# Designing a minibinder against a DUF2190 family protein

A protein surface that mixes beta strands with greasy side chains poses two chemical problems at once. Exposed backbone needs hydrogen-bond partners to replace the water it loses, while nonpolar groups need a close-fitting cover. Our target, a DUF2190 family protein or possibly one domain of it, offers such a surface to an 85-residue minibinder.

Target sequence: MAINVSYGKGEHIALIADKKYESGKPVRIGAIAGVAMTTAEQGQKVTIWRNGSYRLPVKETVQAGAIVKLGTDGMLTTGAGKIWGVALQTSASAGATIEVAPVGVAFD

Starting binder: GKVELFVMKNGYLFITFDDGTSIKGKLSREDALELAKLFKKELGDKATLHVIDVEYIPDDKDEKVSDMLKVYKENIEIVKKFVAQ

The predicted pose of the binder on its target:
């Protein structure tokens, strides 16, 4: 077993926060769709991870392969919001924590 | 430079550097935290430890680390070189 060195361009993006961000939450900052890995106040550096997948709650039931968006309430949703990524798992109930993956860069 | 140590809810330790590169290891959450503390103890104020309340699932299969002290010894000098830059 070994730790691997990872050299992915743009995997870990540091941005100056335009508002408060909380670690562990999905984010959409401009075109960047990912998960905040640091808690940051406005003006501080926030580190965004935009690859891999994460177990996060989604407001509605979803099928694997469905597009999920980031709503203004900070939750993943199939309703109104900015494109964030996809569900990798079909959910059993609304609000279920399921595997989701950010697109990294969204064009909408 | 400084480094950031991330321990994910389902395990994994990430050691991330300012240039966007990282070293990752698959461990239980408890073992990842212990390994992160070894790095933090050696690096002091050059490292920040984050315990993250989200599960991370990597794109690729990673093999579980079987020997934390070996991994620490193999990587601590690499991490120190990044910090010294």
């Amino acid at each position: 077993m070994a730790i691997n060195v990872s050299y992915g361009k743009g995997e870990h993006i540091a941005l100056i926060a335009d508002k408060k961000y909380e670690s562990g939450k999905p984010v959409r900052i401009g075109a960047i769709a990912g998960v905040a890995m640091t808690t940051a106040e406005q003006g501080q550096k926030v580190t965004i991870w935009r690859n891999g997948s994460y177990r996060l709650p989604v407001k509605e039931t979803v099928q694997a392969g469905a597009i999920v968006k980031l709503g203004t309430d900070g939750m993943l949703t199939t309703g109104a919001g900015k494109i964030w990524g996809v569900a990798l798992q079909t959910s059993a109930s609304a609000g279920a924590t399921i595997e989701v993956a950010p697109v990294g860069v969204a064009f909408d | 430079g400084k480094v950031e140590l991330f321990v994910m809810k389902n395990g994994y330790l990430f050691i991330t550097f300012d240039d966007g590169t990282s070293i990752k290891g698959k461990l239980s959450r408890e073992d990842a935290l212990e390994l992160a503390k070894l790095f933090k103890k050696e690096l002091g104020d050059k490292a920040t430890l984050h315990v993250i309340d989200v599960e991370y699932i990597p794109d690729d299969k990673d093999e579980k680390v079987s020997d934390m002290l070996k991994v620490y010894k193999e990587n601590i000098e690499i991490v120190k070189k990044f910090v010294a830059q």

All structures and outcomes here are computed by a prediction model, and none is measured. Each round edits the template, meaning the best binder so far, and is judged against it.

Round 1. Binder Phe6, on strand 1, rests against target Met37, Thr38 and Trp49, while Lys24, on strand 3, makes a backbone hydrogen bond with target Asn4. Is the interaction likely to be reinforced by Phe6Met/Lys24Arg? Prediction: No, likely left about as is, so the template stays. Met6 touches target Met37 and Thr47, and Arg24 only grazes the target. A flexible nonpolar chain seems a passable substitute for the ring.

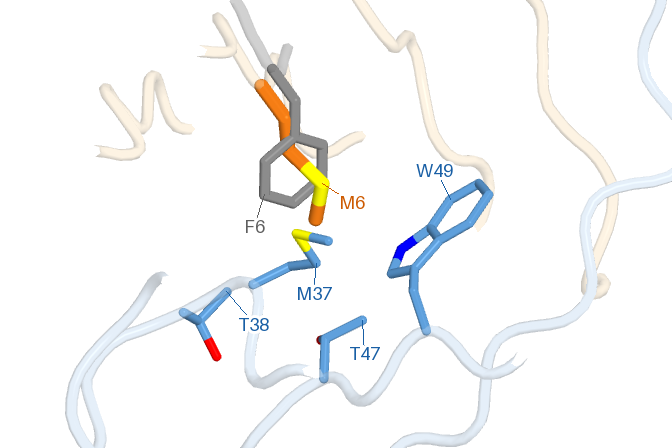
Phe6Met beside target Met37, Thr38, Thr47 and Trp49, with the old side chain gray, the new one orange and the target's residues blue. Here and below, any dashes link polar atoms that lie close in one sampled model; the description keeps to bonds found in a majority of the models.

Round 2. Binder Thr21, on strand 3, touches target Tyr7, and the loop residue Tyr56 lies against target Trp49 and Tyr54. With Thr21Gly/Tyr56Gln, should we expect the binder to improve? Prediction: No, expect a decline. The model cannot place this variant reliably. Glutamine lacks a broad aromatic face and glycine can loosen a strand, so either edit could be responsible.

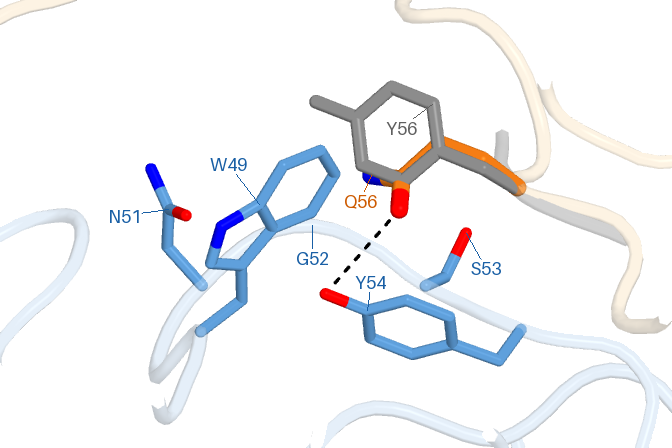
Tyr56Gln near target Trp49, Gly52 and Tyr54.

Round 3. Binder Lys24 pairs with the backbone of target Asn4, and Tyr56 covers target Trp49 and Tyr54. Is Lys24Pro/Tyr56Ser a help, a hindrance, or neither for binding? Prediction: A hindrance. No dependable arrangement emerges. Proline has no backbone NH to offer a neighboring strand, and serine is probably too small to cover two rings.

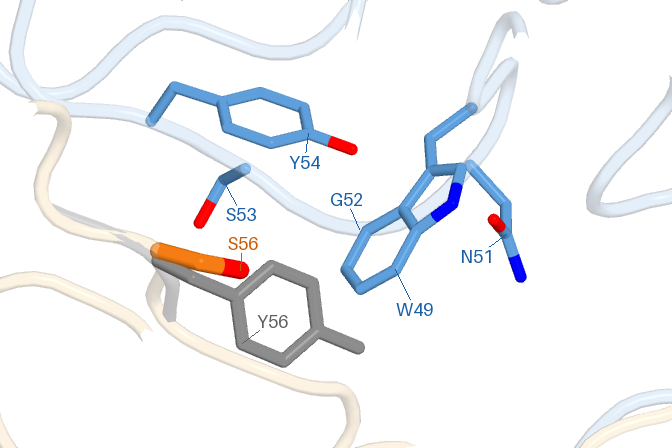
Tyr56Ser near target Trp49, Gly52 and Tyr54.

Round 4. Binder Ile23, on strand 3, brushes target Ile3, Asn4 and Val5, and the loop residue Ser66 grazes target Met1. How would Ile23Gln/Ser66Pro change engagement with the target? Prediction: It leaves engagement about unchanged, and neither edit is kept. Gln23 settles against target Ile3 and Asn4, while Pro66 has no lasting contact. Binder Phe14 replaces Thr21 against target Tyr7, perhaps an even trade.

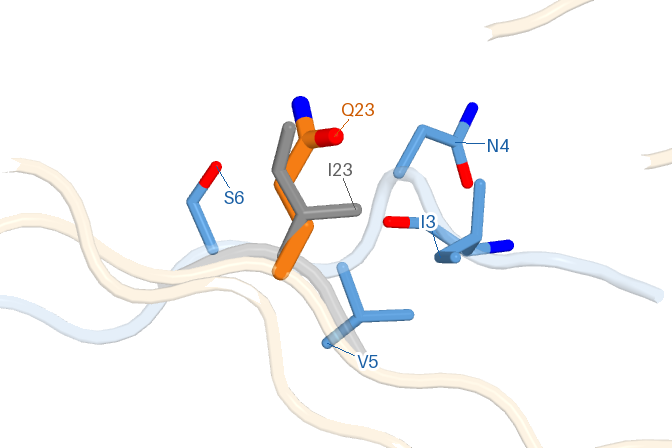
Ile23Gln alongside target Ile3, Asn4, Val5 and Ser6.

Round 5. Binder Glu4, on strand 1, lightly touches target Thr38, Lys45 and Thr47, while Glu63 sits in a loop with no regular partner. Is the interaction likely to be reinforced by Glu4Pro/Glu63Pro? Prediction: Yes, likely reinforced, and this becomes the template. Pro4 makes no steady contact, but Pro63 lies against target Asn4 and Val5. Binder Thr16 gains target His12, although Phe6 and Met8 lose target Trp49. Proline may stiffen the loop and supply a nonpolar surface, but the two edits cannot be credited separately.

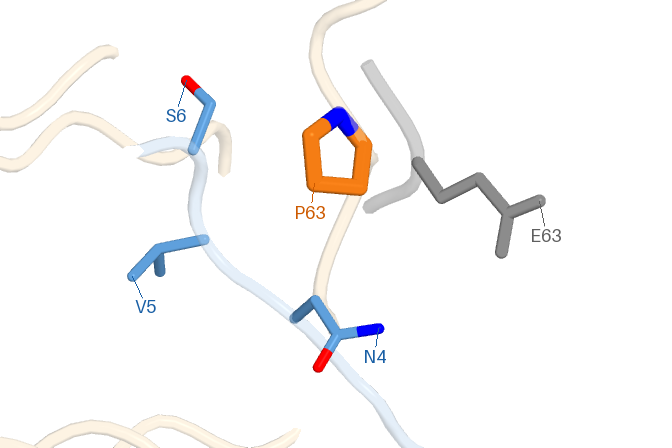
Glu63Pro near target Asn4, Val5 and Ser6, with the two binders superimposed.

Round 6. In this template, binder Gly20 on strand 3 forms a backbone hydrogen bond with target Gly10, and the loop residue Val65 contacts target Ile3 and Asn4. If we introduce Gly20Leu/Val65Leu, should we expect improvement? Prediction: No, expect a decline. Leu20 only skims the target, Leu65 loses its hold, and binder Lys24 gives up a backbone bond to target Ser6. Binder Asp19 gains a salt bridge to target Lys45, which apparently cannot offset the disturbed strand pairing.

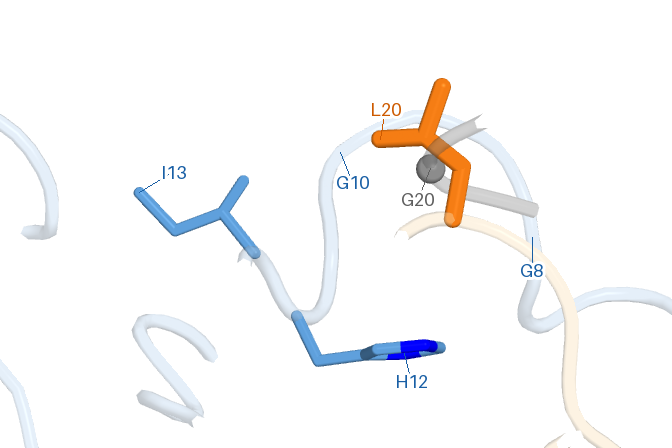
Gly20Leu near target Gly8, Gly10, His12 and Ile13.

Round 7. Among the binder's loop residues, Val54 nestles against target Gly24, Tyr54 and Leu56. Ile57 bonds to the backbone of target Ser53 and touches target Glu99, and Pro63 meets target Asn4 and Val5. What is the verdict on Val54Ser/Ile57Glu/Pro63Lys: help, hindrance or neither? Prediction: A major hindrance. The model finds no convincing complex. Three nonpolar side chains turn polar together, and Glu57 may also be repelled by target Glu99.

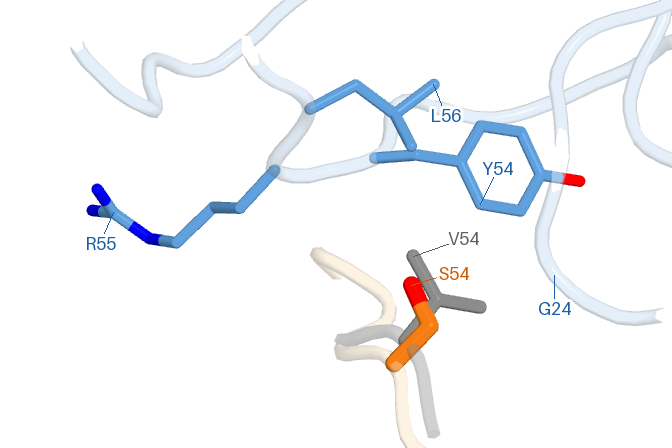
Val54Ser near target Gly24, Tyr54, Arg55 and Leu56, with the two designs superimposed.

Round 8. Binder Phe6 now touches target Met37, Thr38 and Thr47. Phe17, on strand 2, bonds through its backbone to target His12, and Lys24 has a backbone bond to target Ser6 and a salt bridge to target Glu11. How would Phe6Tyr/Phe17Met/Lys24Arg change engagement? Prediction: It strengthens engagement, and all three edits carry forward. Tyr6 covers target Met37 and Trp49, and binder Met8 regains that tryptophan. Met17 has no regular contact. Arg24 keeps the salt bridge but pairs with target Asn4, while binder Gly20 and Ser22 pair with target Gly8 and Ser6. Better cover for the tryptophan may contribute, though no edit is isolated.

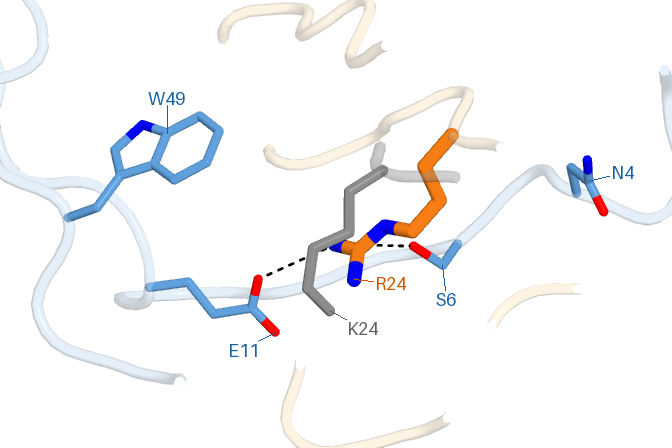
Lys24Arg with target Asn4, Ser6, Glu11 and Trp49.

Round 9. Binder Tyr6 lies over target Met37 and Trp49, and Thr16, on strand 2, just reaches target His12. Is the interaction likely to be reinforced by Tyr6Gln/Thr16Gln? Prediction: No, likely undermined severely. Gln6 hydrogen-bonds to the backbone of target Met37, and Gln16 to target His12. Yet the ring's packing is gone, as are the strand bonds to target Ser6 and Gly8 and the salt bridge to target Glu11. The new polar contacts seem poor compensation.

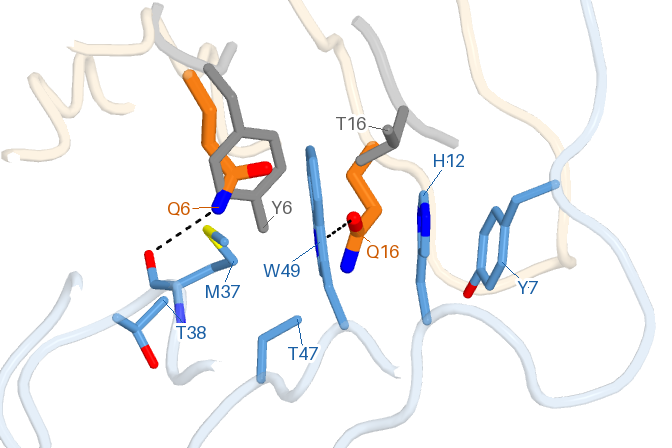
Tyr6Gln/Thr16Gln among target His12, Met37, Thr38 and Trp49.

Round 10. Binder Tyr56 leans on target Trp49 and Tyr54, while Glu74, in helix 2, grazes target Met1 and Ala2. Should we expect improvement from Tyr56Lys/Glu74Asp? Prediction: No, expect a steep decline. The binder has no reliable placement. Every variant so far that replaces Tyr56 has fared worse, which suggests its ring matters, although each carries a second edit.

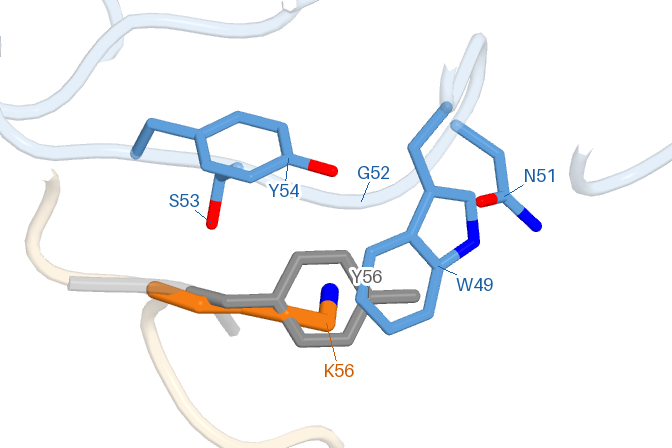
Tyr56Lys near target Trp49, Gly52 and Tyr54.

Round 11. Binder Ile52, on strand 4, touches target Met37, and the loop residue Asp59 hydrogen-bonds to the backbone of target Gly52. Is Ile52Val/Asp59Gln a help, a hindrance, or neither? Prediction: A hindrance. Val52 still reaches the methionine, but Gln59 loses the hydrogen bond, and binder Arg24 loses its salt bridge to target Glu11. Aspartate's short reach may suit that backbone better.

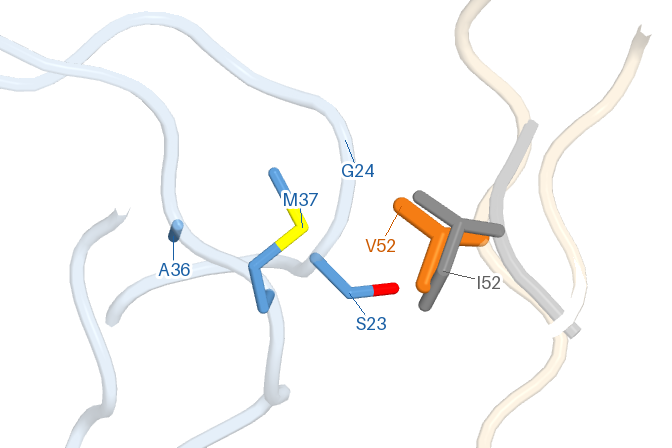
Ile52Val near target Ser23, Gly24, Ala36 and Met37.

Round 12. Binder Val54 fits against target Gly24, Tyr54 and Leu56, while Pro63 now only brushes target Asn4. How would Val54Thr/Pro63Tyr change engagement? Prediction: It weakens engagement. Thr54 hydrogen-bonds to the backbone of target Gly24 and still touches target Tyr54, but loses target Leu56. Tyr63 makes only glancing contacts. Together with the serine in round 7, this hints that position 54 prefers a nonpolar group, though both variants also remove Pro63.

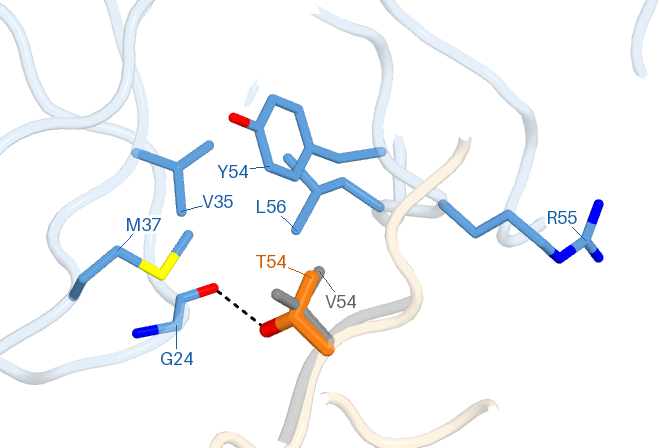
Val54Thr among target Gly24, Met37, Tyr54 and Leu56.

Round 13. Binder Phe14, on strand 2, contacts target Trp49. The loop residue Glu55 holds target Arg55 through packing, a backbone hydrogen bond and a salt bridge. Is the interaction likely to be reinforced by Phe14Tyr/Glu55Leu? Prediction: No, likely undermined badly. The model settles on no trustworthy complex. Leucine cannot answer the arginine's charge, and tyrosine's hydroxyl may fit poorly beside the tryptophan.

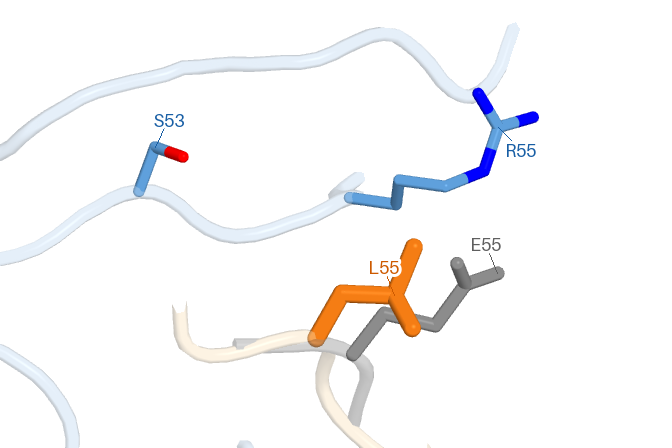
Glu55Leu beside target Ser53 and Arg55.

Round 14. Binder His50, on strand 4, skims target Met37 and Thr38, and Val71, in helix 2, grazes target Met1. Ile57 pairs with target Ser53 and lies against target Glu99. Should we expect improvement from His50Ser/Ile57Asp/Val71Phe? Prediction: No, expect a large decline. The binder's position becomes uncertain. As in round 7, an acid at position 57 might be repelled by the target's glutamate, but the companion edits could also be responsible.

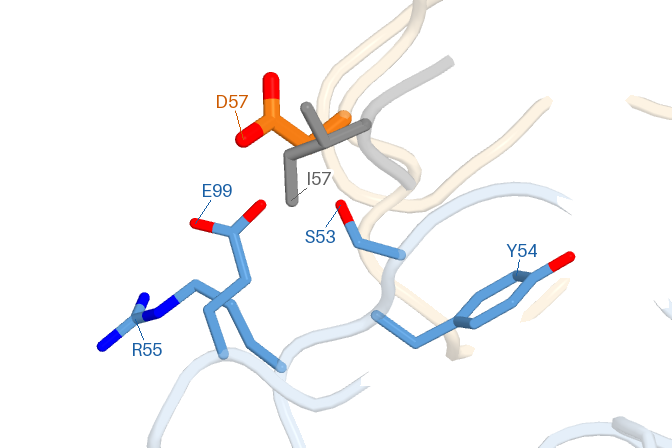
Ile57Asp near target Ser53, Tyr54, Arg55 and Glu99.

Round 15. Binder Tyr6 covers target Met37 and Trp49, and Ile78, in helix 2, touches target Ala2. What is the verdict on Tyr6Leu/Ile78Glu: help, hindrance or neither? Prediction: A serious hindrance. No credible docking results. Since methionine was tolerated at position 6 in round 1, losing the ring may not be the whole story. Leucine's branched shape or the new charge in the helix could matter.

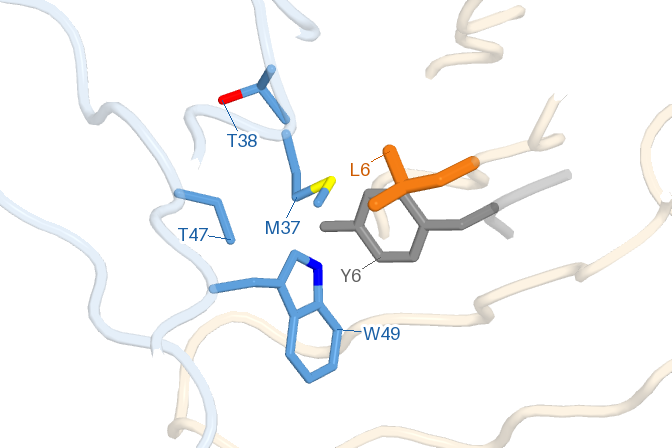
Tyr6Leu near target Met37, Thr38, Thr47 and Trp49.

Round 16. Binder Phe14 rests on target Trp49, while Thr21 lightly touches target Val5, Ser6 and Tyr7. How would Phe14Pro/Thr21Leu change engagement? Prediction: It weakens engagement. Both new residues keep the old partners, and binder Thr16 even gains packing against target His12, so the contacts do not explain the drop. Proline may strain the binder's second strand.

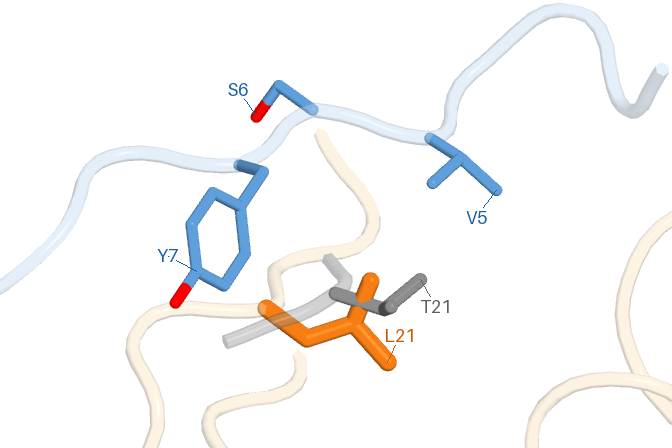
Thr21Leu alongside target Val5, Ser6 and Tyr7.

Round 17. Binder Met8, on strand 1, lies against target Met37 and Trp49, and Glu55 forms its salt bridge with target Arg55. Is the interaction likely to be reinforced by Met8Gly/Glu55Ser? Prediction: No, likely undermined sharply. The model cannot dock the variant with confidence. Glycine removes nonpolar cover and serine removes the charge partner, and either loss could be costly.

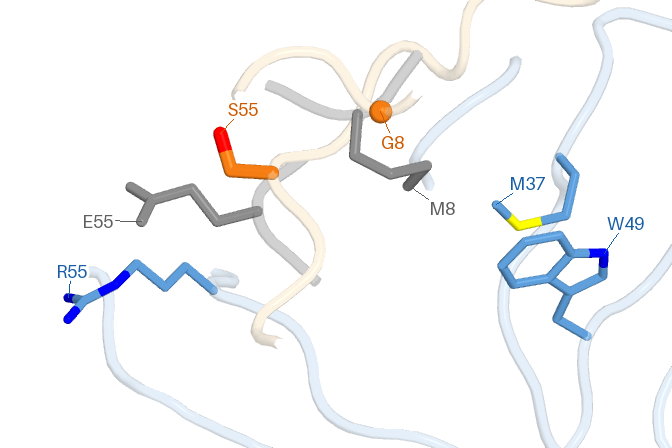
Met8Gly/Glu55Ser with target Met37, Trp49 and Arg55.

Round 18. Binder Ser22, on strand 3, makes backbone and side-chain hydrogen bonds with target Ser6, while the loop residue Asp62 has no consistent partner. If we introduce Ser22Glu/Asp62Val, should we expect improvement? Prediction: Yes, a large improvement is expected, and both edits are kept. The binder shifts so that Glu22 pairs with the backbone of target Gly8, lies against target Gly10 and hydrogen-bonds to target His12. Binder Gly20 moves to target Gly10 and Ile23 meets target Val5, though Arg24 loses its salt bridge. Val62 only brushes target Ser6. Glutamate's longer reach may stabilize this alignment, but neither edit is tested alone.

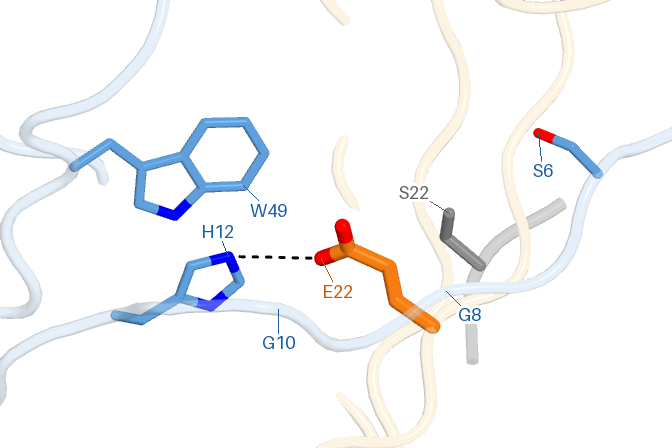
Ser22Glu among target Ser6, Gly8, Gly10, His12 and Trp49.

The round 18 design is the best overall, with a confidently modelled interface and predicted binding far better than at the start. It carries Glu4Pro/Phe6Tyr/Phe17Met/Ser22Glu/Lys24Arg/Asp62Val/Glu63Pro.

Final binder: GKVPLYVMKNGYLFITMDDGTEIRGKLSREDALELAKLFKKELGDKATLHVIDVEYIPDDKVPKVSDMLKVYKENIEIVKKFVAQ

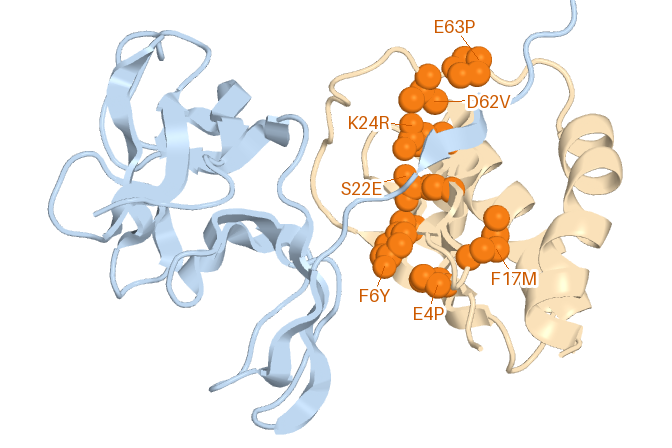
The whole final complex, with the target pale blue, the binder pale orange and side chains that differ from the start as orange spheres.

So what does this target want? Every round combines edits, so the preferences at single positions are inferences. The predictions favor a nonpolar cover over target Met37 and Trp49, supplied by binder Tyr6, Met8, Phe14 and Ile52. Next to it, they favor a loop with nonpolar Val54 against target Tyr54 and Leu56, acidic Glu55 facing target Arg55, and aromatic Tyr56 against target Trp49 and Tyr54. That loop continues with uncharged Ile57 beside target Glu99 and short, polar Asp59 at the backbone of target Gly52.

They also favor a strand that pairs backbone to backbone with target Gly10, Gly8 and Ser6, through binder Gly20, Glu22 and Arg24, with the glutamate reaching target His12. Binder Ile23, Pro63 and Val71 add nonpolar contact around target Val5, and binder Asn75 hydrogen-bonds to target Tyr7.

The predictions argue against small or polar replacements in the nonpolar cover, losing the charge at binder position 55 or the ring at 56, and placing an acid at 57. Bulk at binder position 20 and proline at 14 or 24 also look risky. Here, a new hydrogen bond is not expected to pay for lost packing.